# Shaping a nanobody against a HicB-like antitoxin

How can one binder cover greasy side chains, satisfy exposed backbone groups and sit comfortably among negative charges? This site on a bacterial HicB-like antitoxin domain-containing protein poses all three problems, with a partly hydrophobic helix, a set of strands and a glutamate-rich loop. The binder is a 120-residue nanobody. All structures and binding effects here are computed predictions, and none is measured experimentally.

Target sequence: MKFSMGQRQETIYSYTVLFEPAEEGGYVVHVPSLPGCVTQGETFEEARAMAEDVIQLYIETLKDSGDDVPVERENIIVSRVATKIFA

Starting nanobody: EVQLAESGGGLVEPGGSLRLSCAASGRTIDDYAMGWGRQAPGKQRELVATILVDGRAFYVDSVKGRFTISRDNAKNTVYLQMNSLKPEDTAVYYCNAVLESISSRPYYSWGQGTQVTVSS

Modelled complex:
């Protein structure tokens, strides 16, 4: 016999995450599409796990408040662009 | 650069309350997302609550409605009011600061922790 968790709908949210190596070690995590959504981890694996947790908390808080949940558009491109400055 | 010192932990019966404090030094907390994590024996540290620079607060489901995080930038201090405590809240509670903006010098810090024990 299995224990039923009810008929919950699942919605999958996906966001680009930036992992910045912190000066004293570890990573600071930013989620550009969710203003103020930050966390950290002492290893990359910990930081990635914490990112999932903090994003979930952020979204659940927005939904509980009746606020819109930002949707990150697919096909975001992250790139580096160089420029030359003449003296 | 930010040093964090937690206090206010202790032994309490189920249903009781505790208020944790986190005094910051070295830098003001004005630009930092502040928070609390906890670590029970044999488990990884988990987020409990976060309060952003703009004052918005986020909580894990297991503490929502029971815990309240607040910040007092003038006193450089963060608080966690913990009500209706349960045995599963037993853990070492750590204060956390994370520089909220993207920076050329990203930074985060954890305190030393304060023990909270909830037992009958």
């Amino acid at each position: 016999m299995k224990f039923s968790m009810g008929q919950r709908q699942e919605t999958i949210y996906s966001y680009t995450v930036l992992f910045e190596p912190a000066e004293e070690g570890g990573y600071v995590v930013h989620v550009p599409s969710l203003p103020g959504c930050v966390t950290q981890g002492e290893t990359f694996e910990e930081a990635r796990a914490m990112a999932e947790d903090v994003i979930q908390l952020y979204i659940e808080t927005l939904k509980d408040s009746g606020d819109d949940v930002p949707v990150e558009r697919e096909n975001i491109i992250v790139s580096r662009v160089a420029t030359k400055i003449f003296a | 650069e930010v040093q964090l010192a937690e206090s206010g932990g202790g032994l309490v019966e189920p249903g009781g309350s505790l208020r944790l404090s986190c005094a910051a030094s070295g830098r003001t907390i004005d630009d930092y997302a502040m928070g609390w994590g906890r670590q029970a024996p044999g488990k990884q540290r988990e987020l409990v609550a976060t309060i952003l620079v703009d004052g918005r607060a986020f909580y894990v489901d297991s503490v929502k409605g029971r815990f309240t995080i607040s910040r007092d930038n003038a006193k450089n201090t963060v608080y966690l009011q913990m009500n209706s405590l349960k045995p599963e809240d037993t853990a070492v509670y750590y204060c956390n600061a994370v520089l909220e903006s993207i920076s050329s010098r990203p930074y985060y810090s954890w305190g030393q922790g304060t023990q909270v024990t909830v037992s009958s």

Residues are numbered sequentially along each chain, without an antibody numbering scheme. Each round mutates the current lead, which is initially the starting nanobody.

## Round 1

Q: Would S103G, in CDR3, be preferred over the current lead for engaging the target?

A: No; neither is predicted to bind better, so the lead stays. Ser103 only grazes target Glu20. Glycine makes a backbone hydrogen bond to it, but binder Val98 loses contact with target Val28. The gain and loss may cancel.

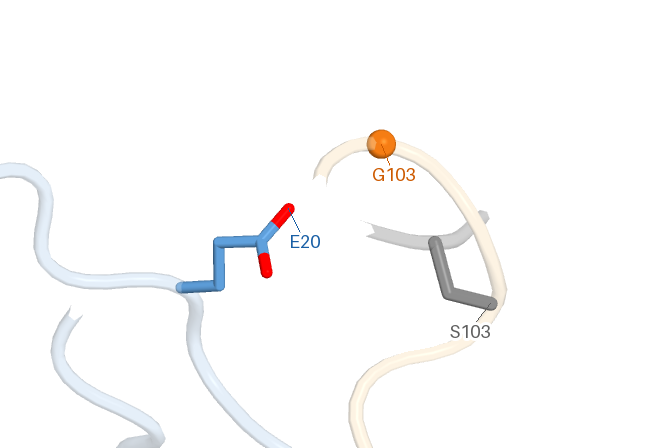
S103G beside target Glu20, with the old side chain gray, the new one orange and target residues blue. In every panel, a dashed line is a polar contact in that particular model; the text goes by what most predictions agree on, which may be fewer bonds.

## Round 2

Q: Would the CDR3 variant V98P bind less well than the current lead?

A: Yes, it is predicted to bind less well. Val98 rests against target strand residues Val28, Val38, Thr39 and Gln40. The variant has no reliable pose, so the cause is uncertain, but proline's restricted backbone and missing amide hydrogen may distort CDR3.

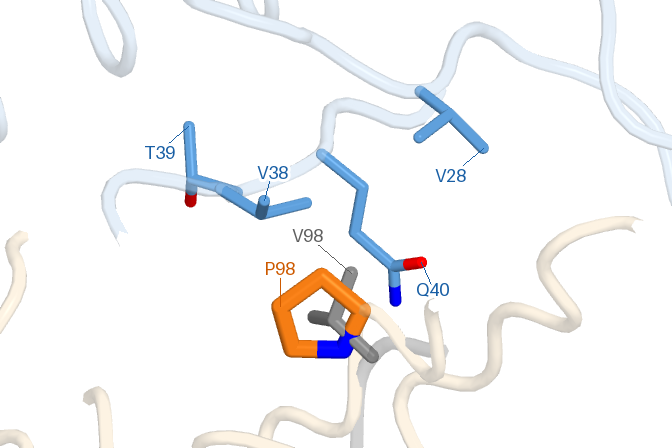
V98P with target Val28, Val38, Thr39 and Gln40.

## Round 3

Q: Is R56F, in CDR2, neutral as far as binding goes?

A: No, it is predicted to be beneficial and becomes the current lead. Arg56 hydrogen-bonds to the backbone of target Pro35. Phenylalanine instead lies against Tyr58, Thr61 and Leu62 on the target helix, while binder Phe58 gains contact with target Val54. Covering this largely nonpolar patch appears to be worth more than the hydrogen bond.

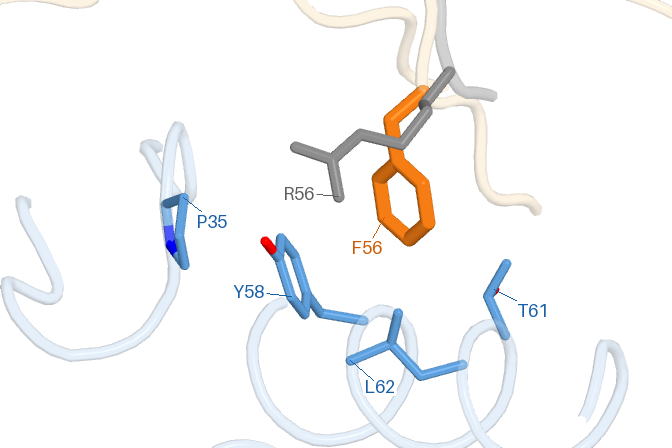
R56F with target Pro35, Tyr58, Thr61 and Leu62.

## Round 4

Q: Would F56L be preferred over the current lead?

A: No, the lead is predicted to bind better. Leucine keeps contact with target Tyr58 but gives up Thr61 and Leu62. Binder Leu52 now also reaches target Tyr58, without making up the difference. Hydrophobicity alone seems insufficient here, and the ring's breadth probably matters.

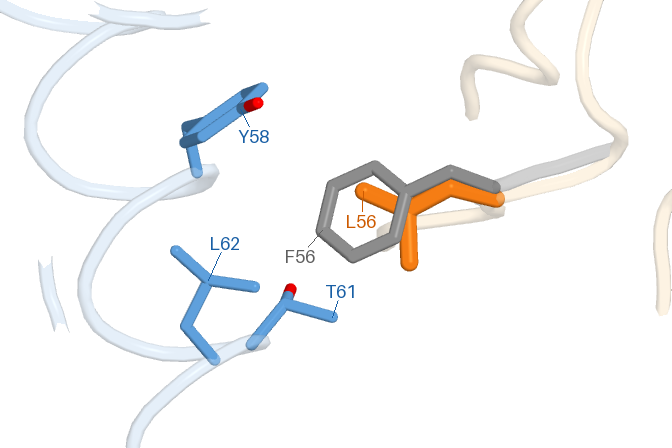
F56L with target Tyr58, Thr61 and Leu62.

## Round 5

Q: Would Y108H, in CDR3, bind less well than the current lead?

A: Yes, its computed binding is weaker. Tyr108 spans target Ala22, Gly26, Tyr27, Val28, Gln40 and Glu42, hydrogen-bonding to Glu42 and the Gly25 backbone. Histidine keeps the Gly25 bond and adds one to Gln40, but packs against only Val28 and Gln40. Target Gln40 also trades a hydrogen bond with binder Trp110 for one with binder Asn96. The smaller ring likely covers too little surface.

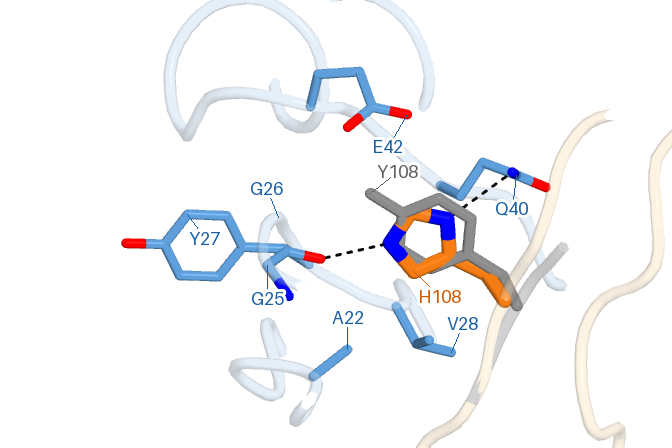
Y108H with target Ala22, Gly25, Gly26, Tyr27, Val28, Gln40 and Glu42.

## Round 6

Q: Is the CDR3 pair S103G+Y108G neutral for binding?

A: No, it is predicted to be detrimental. Position 103 still only grazes target Glu20, while Gly108 reduces tyrosine's network to faint contacts with target Glu24, Val28 and Gln40. Binder Asn96 gains a hydrogen bond to target Gln40, and binder Glu100 leaves target Gly36. Since S103G alone is neutral on the earlier lead, removing the ring is the likelier cause.

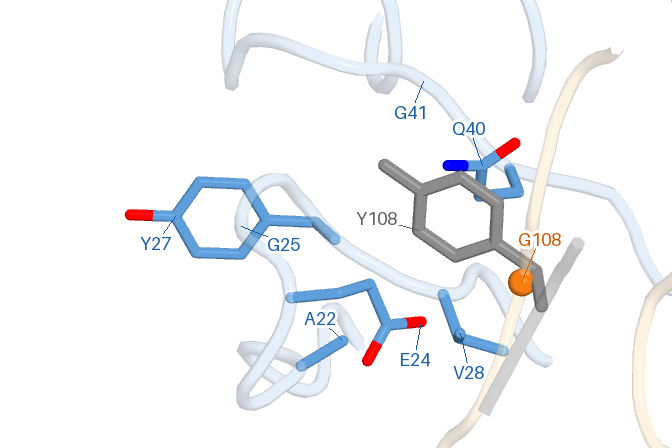
Y108G with target residues including Glu24, Gly25, Val28 and Gln40.

## Round 7

Q: Would A33S+L52V, in CDR1 and CDR2 respectively, be preferred over the current lead?

A: No; their predicted binding is similar, and the lead stays. Ala33 brushes target Val38, and serine adds only a glancing contact with Gly36. Val52 meets target Gly36 as leucine does, while binder Tyr108 stops packing against target Glu42. Neither mutation appears to add anything substantial.

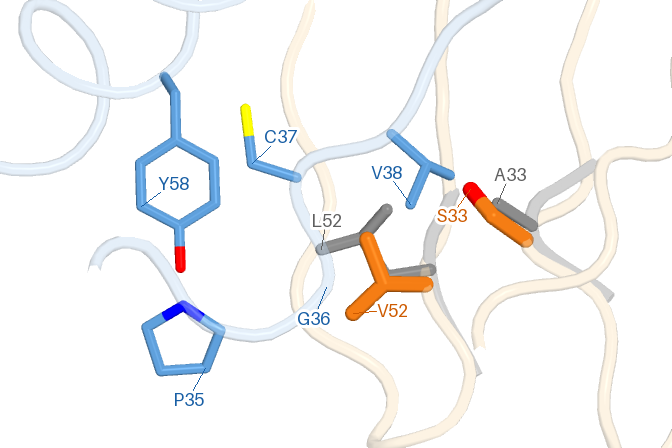
A33S+L52V with target Pro35, Gly36, Cys37, Val38 and Tyr58.

## Round 8

Q: Would F56P+V98L, spanning CDR2 and CDR3, bind less well than the current lead?

A: Yes, far less well by prediction. In the lead, Phe56 covers the target helix and Val98 meets target Val28 and Val38. The variant cannot be placed with confidence. Losing the ring or crowding the strands could each hurt, but their effects cannot be separated here.

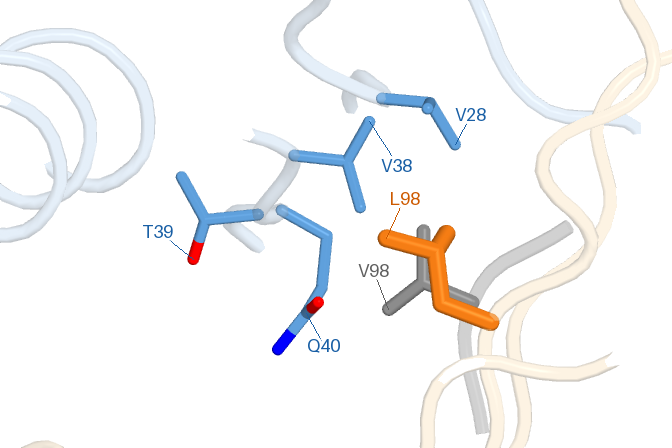
V98L with target Val28, Val38, Thr39 and Gln40.

## Round 9

Q: Is Y59W, in CDR2, a neutral change?

A: Yes, it is predicted to be neutral and is not kept. Tyr59 skims target Leu57, and tryptophan skims both Leu57 and Thr61. Binder Tyr107 also loses contact with target Glu24. The larger ring apparently finds little extra surface to bury.

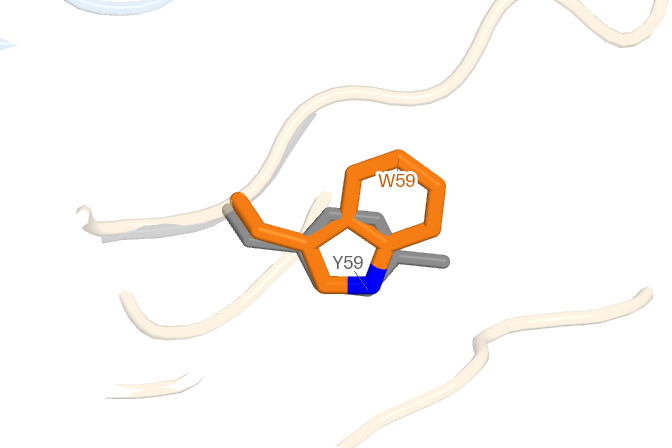
Y59W, with no target residue close enough to be drawn.

## Round 10

Q: Would E100K, in CDR3, be preferred over the current lead?

A: No, the predictions favor the lead. Glu100 lies against target Gly36 and Val38, whereas the lysine variant has no dependable pose, so contacts cannot explain the result. Adding positive charge against an acidic target is evidently no guarantee of improvement.

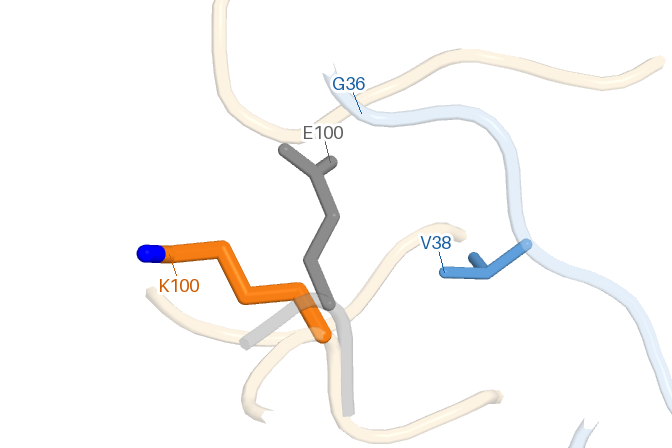
E100K with target Gly36 and Val38.

## Round 11

Q: With Phe56 now present, would V98P bind less well than the current lead?

A: Yes, it is expected to bind far less well. Val98 contacts target Val28 and Val38, and proline again yields no trustworthy pose. Better helix packing seemingly cannot offset a disturbance at this point in CDR3.

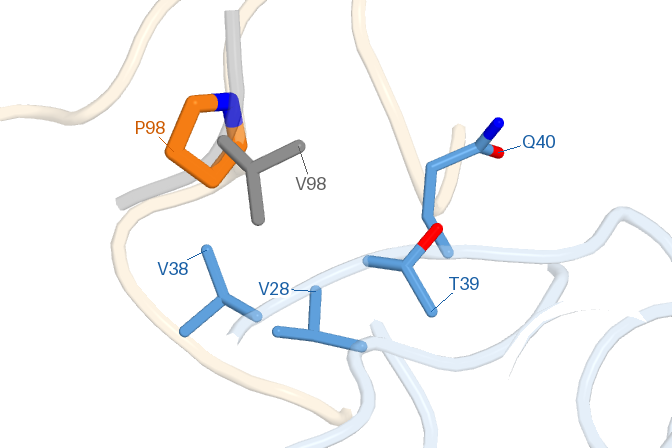
V98P laid onto the earlier design's pose, with target Val28, Val38, Thr39 and Gln40.

## Round 12

Q: Is F56V, in CDR2, neutral for binding?

A: No, it is predicted to be severely detrimental. Phe56 bridges target Tyr58, Thr61 and Leu62, while the variant's placement is unresolved. Valine is shorter than leucine and branches beside the backbone, so it plausibly reaches even less of this patch.

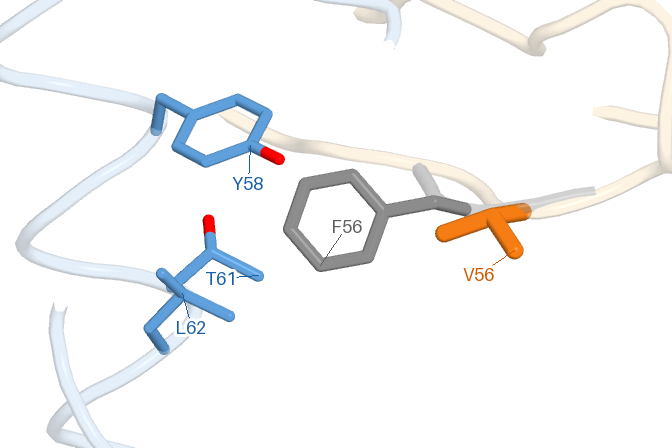
F56V with target Tyr58, Thr61 and Leu62.

## Round 13

Q: Would L52T, in CDR2, be preferred over the current lead?

A: Yes, it is predicted to bind better and becomes the current lead. Both side chains meet Gly36 in a target loop, so the local contact does not explain the gain. Elsewhere, target Thr61 gains a hydrogen bond with the binder's Tyr59 backbone and packing from binder Lys64. Against that, binder Asp61 nears the like-charged target Asp64, and binder Tyr108 loses its contacts with target Glu42. Threonine may reseat the binder along the helix. Similarly sized valine brings no gain alongside A33S, hinting that the hydroxyl matters.

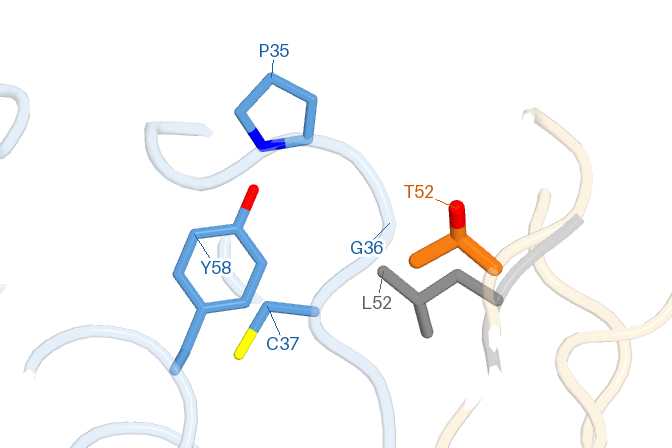
L52T with target Pro35, Gly36, Cys37 and Tyr58.

## Round 14

Q: Would F56L+N96H, in CDR2 and CDR3, bind less well than the current lead?

A: Yes, its modelled binding is weaker. Leu56 again retains only target Tyr58, and His96 has no stable contact to replace asparagine's hydrogen bond to target Gln40. Binder Tyr59 and Lys64 lose their contacts with target Thr61, although binder Asp61 moves away from target Asp64. F56L is already unfavorable alone, so the share due to N96H is unknown.

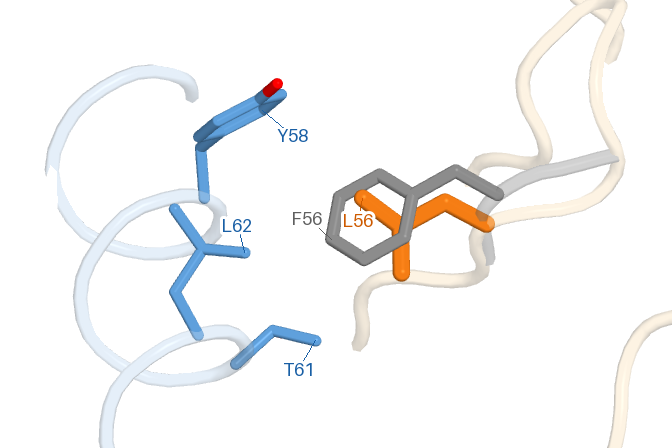
F56L with target Tyr58, Thr61 and Leu62.

## Round 15

Q: Is the CDR3 pair P106G+Y107S a neutral change?

A: No, it is predicted to be beneficial, and both mutations enter the current lead. Pro106 packs against target Glu20 and Val28, and Tyr107 against target Glu24. In their place, Gly106 forms backbone-to-backbone hydrogen bonds with target Pro21 and Glu23, while Ser107 and the binder's Tyr108 backbone both bond to target Glu24. Binder Lys64 also gains packing against target Asp64.

In exchange, binder Arg105 loses its salt bridge to target Glu23, and Tyr108 leaves target Gly26 and Val28. Glycine's flexibility and amide hydrogen, with serine's small polar side chain, probably help CDR3 follow the acidic loop. Neither mutation can be credited alone.

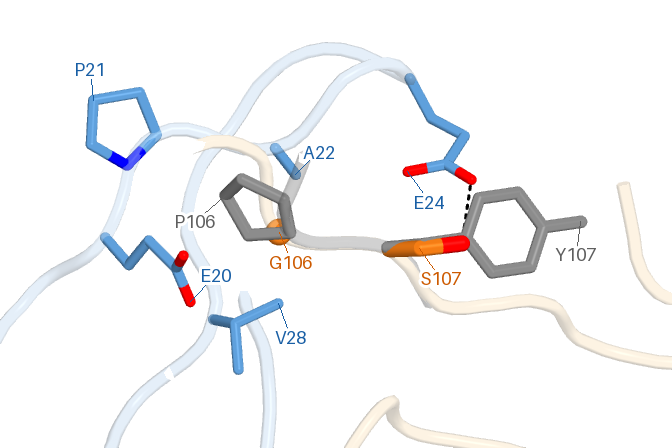
P106G+Y107S with target Glu20, Pro21, Ala22, Glu24 and Val28.

## Round 16

Q: Would G106Y be preferred over the current lead?

A: No, the lead is predicted to bind far better. Tyrosine loses glycine's backbone bonds to target Pro21 and Glu23 and merely brushes Glu23 and Glu24. Binder Arg105 regains its salt bridge, but binder Asn96 loses its bond to target Gln40. A bulky residue probably prevents the two backbones from pairing.

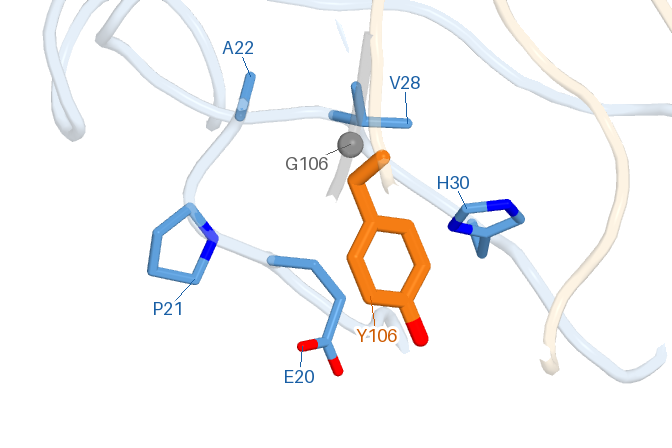
G106Y with target Glu20, Pro21, Ala22, Val28 and His30.

## Round 17

Q: Would F58M, in CDR2, bind less well than the current lead?

A: No, it is expected to bind about as well, and the lead stays. Methionine keeps phenylalanine's contacts with target Leu57, Tyr58 and Thr61 but misses Val54. Binder Leu47, Tyr59 and Val60 each lose a helix contact, while binder Glu100 and Tyr108 gain target Val38 and Val28, respectively. A flexible nonpolar chain seems an adequate substitute here.

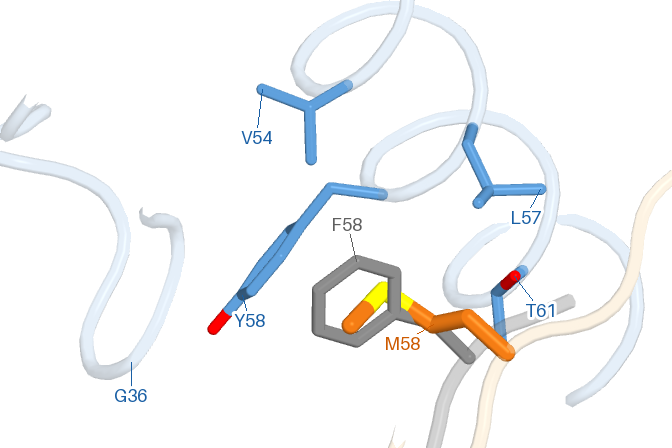
F58M with target Gly36, Val54, Leu57, Tyr58 and Thr61.

## What this target wants from a binder

The best design is the round 15 lead, carrying L52T+R56F+P106G+Y107S. It is predicted to bind far better than the starting nanobody, with moderate confidence in the modelled interface.

Final nanobody: EVQLAESGGGLVEPGGSLRLSCAASGRTIDDYAMGWGRQAPGKQRELVATITVDGFAFYVDSVKGRFTISRDNAKNTVYLQMNSLKPEDTAVYYCNAVLESISSRGSYSWGQGTQVTVSS

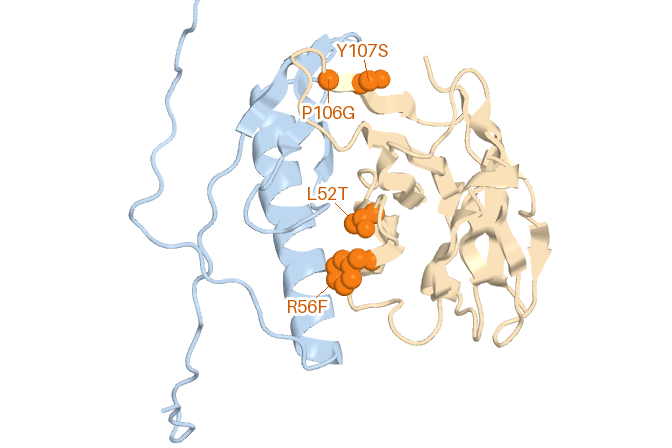
The final complex, with the target pale blue, the binder pale orange and side chains that differ from the start as orange spheres.

Along the target helix, the predictions favor broad nonpolar coverage. Phenylalanine is the best residue tried at binder position 56, while position 58 accepts phenylalanine or methionine, with framework Leu47 and Val60 extending the patch. Threonine is favored at binder position 52, beside target Gly36.

Across the target strands, they favor keeping binder Val98, Glu100 and the large aromatic Tyr108. At the acidic loop, they favor binder Gly106 and Ser107 together, small residues that offer backbone and side-chain hydrogen bonds.

The binder mutations they disfavor are smaller aliphatic residues at 56, proline at 98, lysine at 100, a bulky ring at 106 and a shrunken side chain at 108.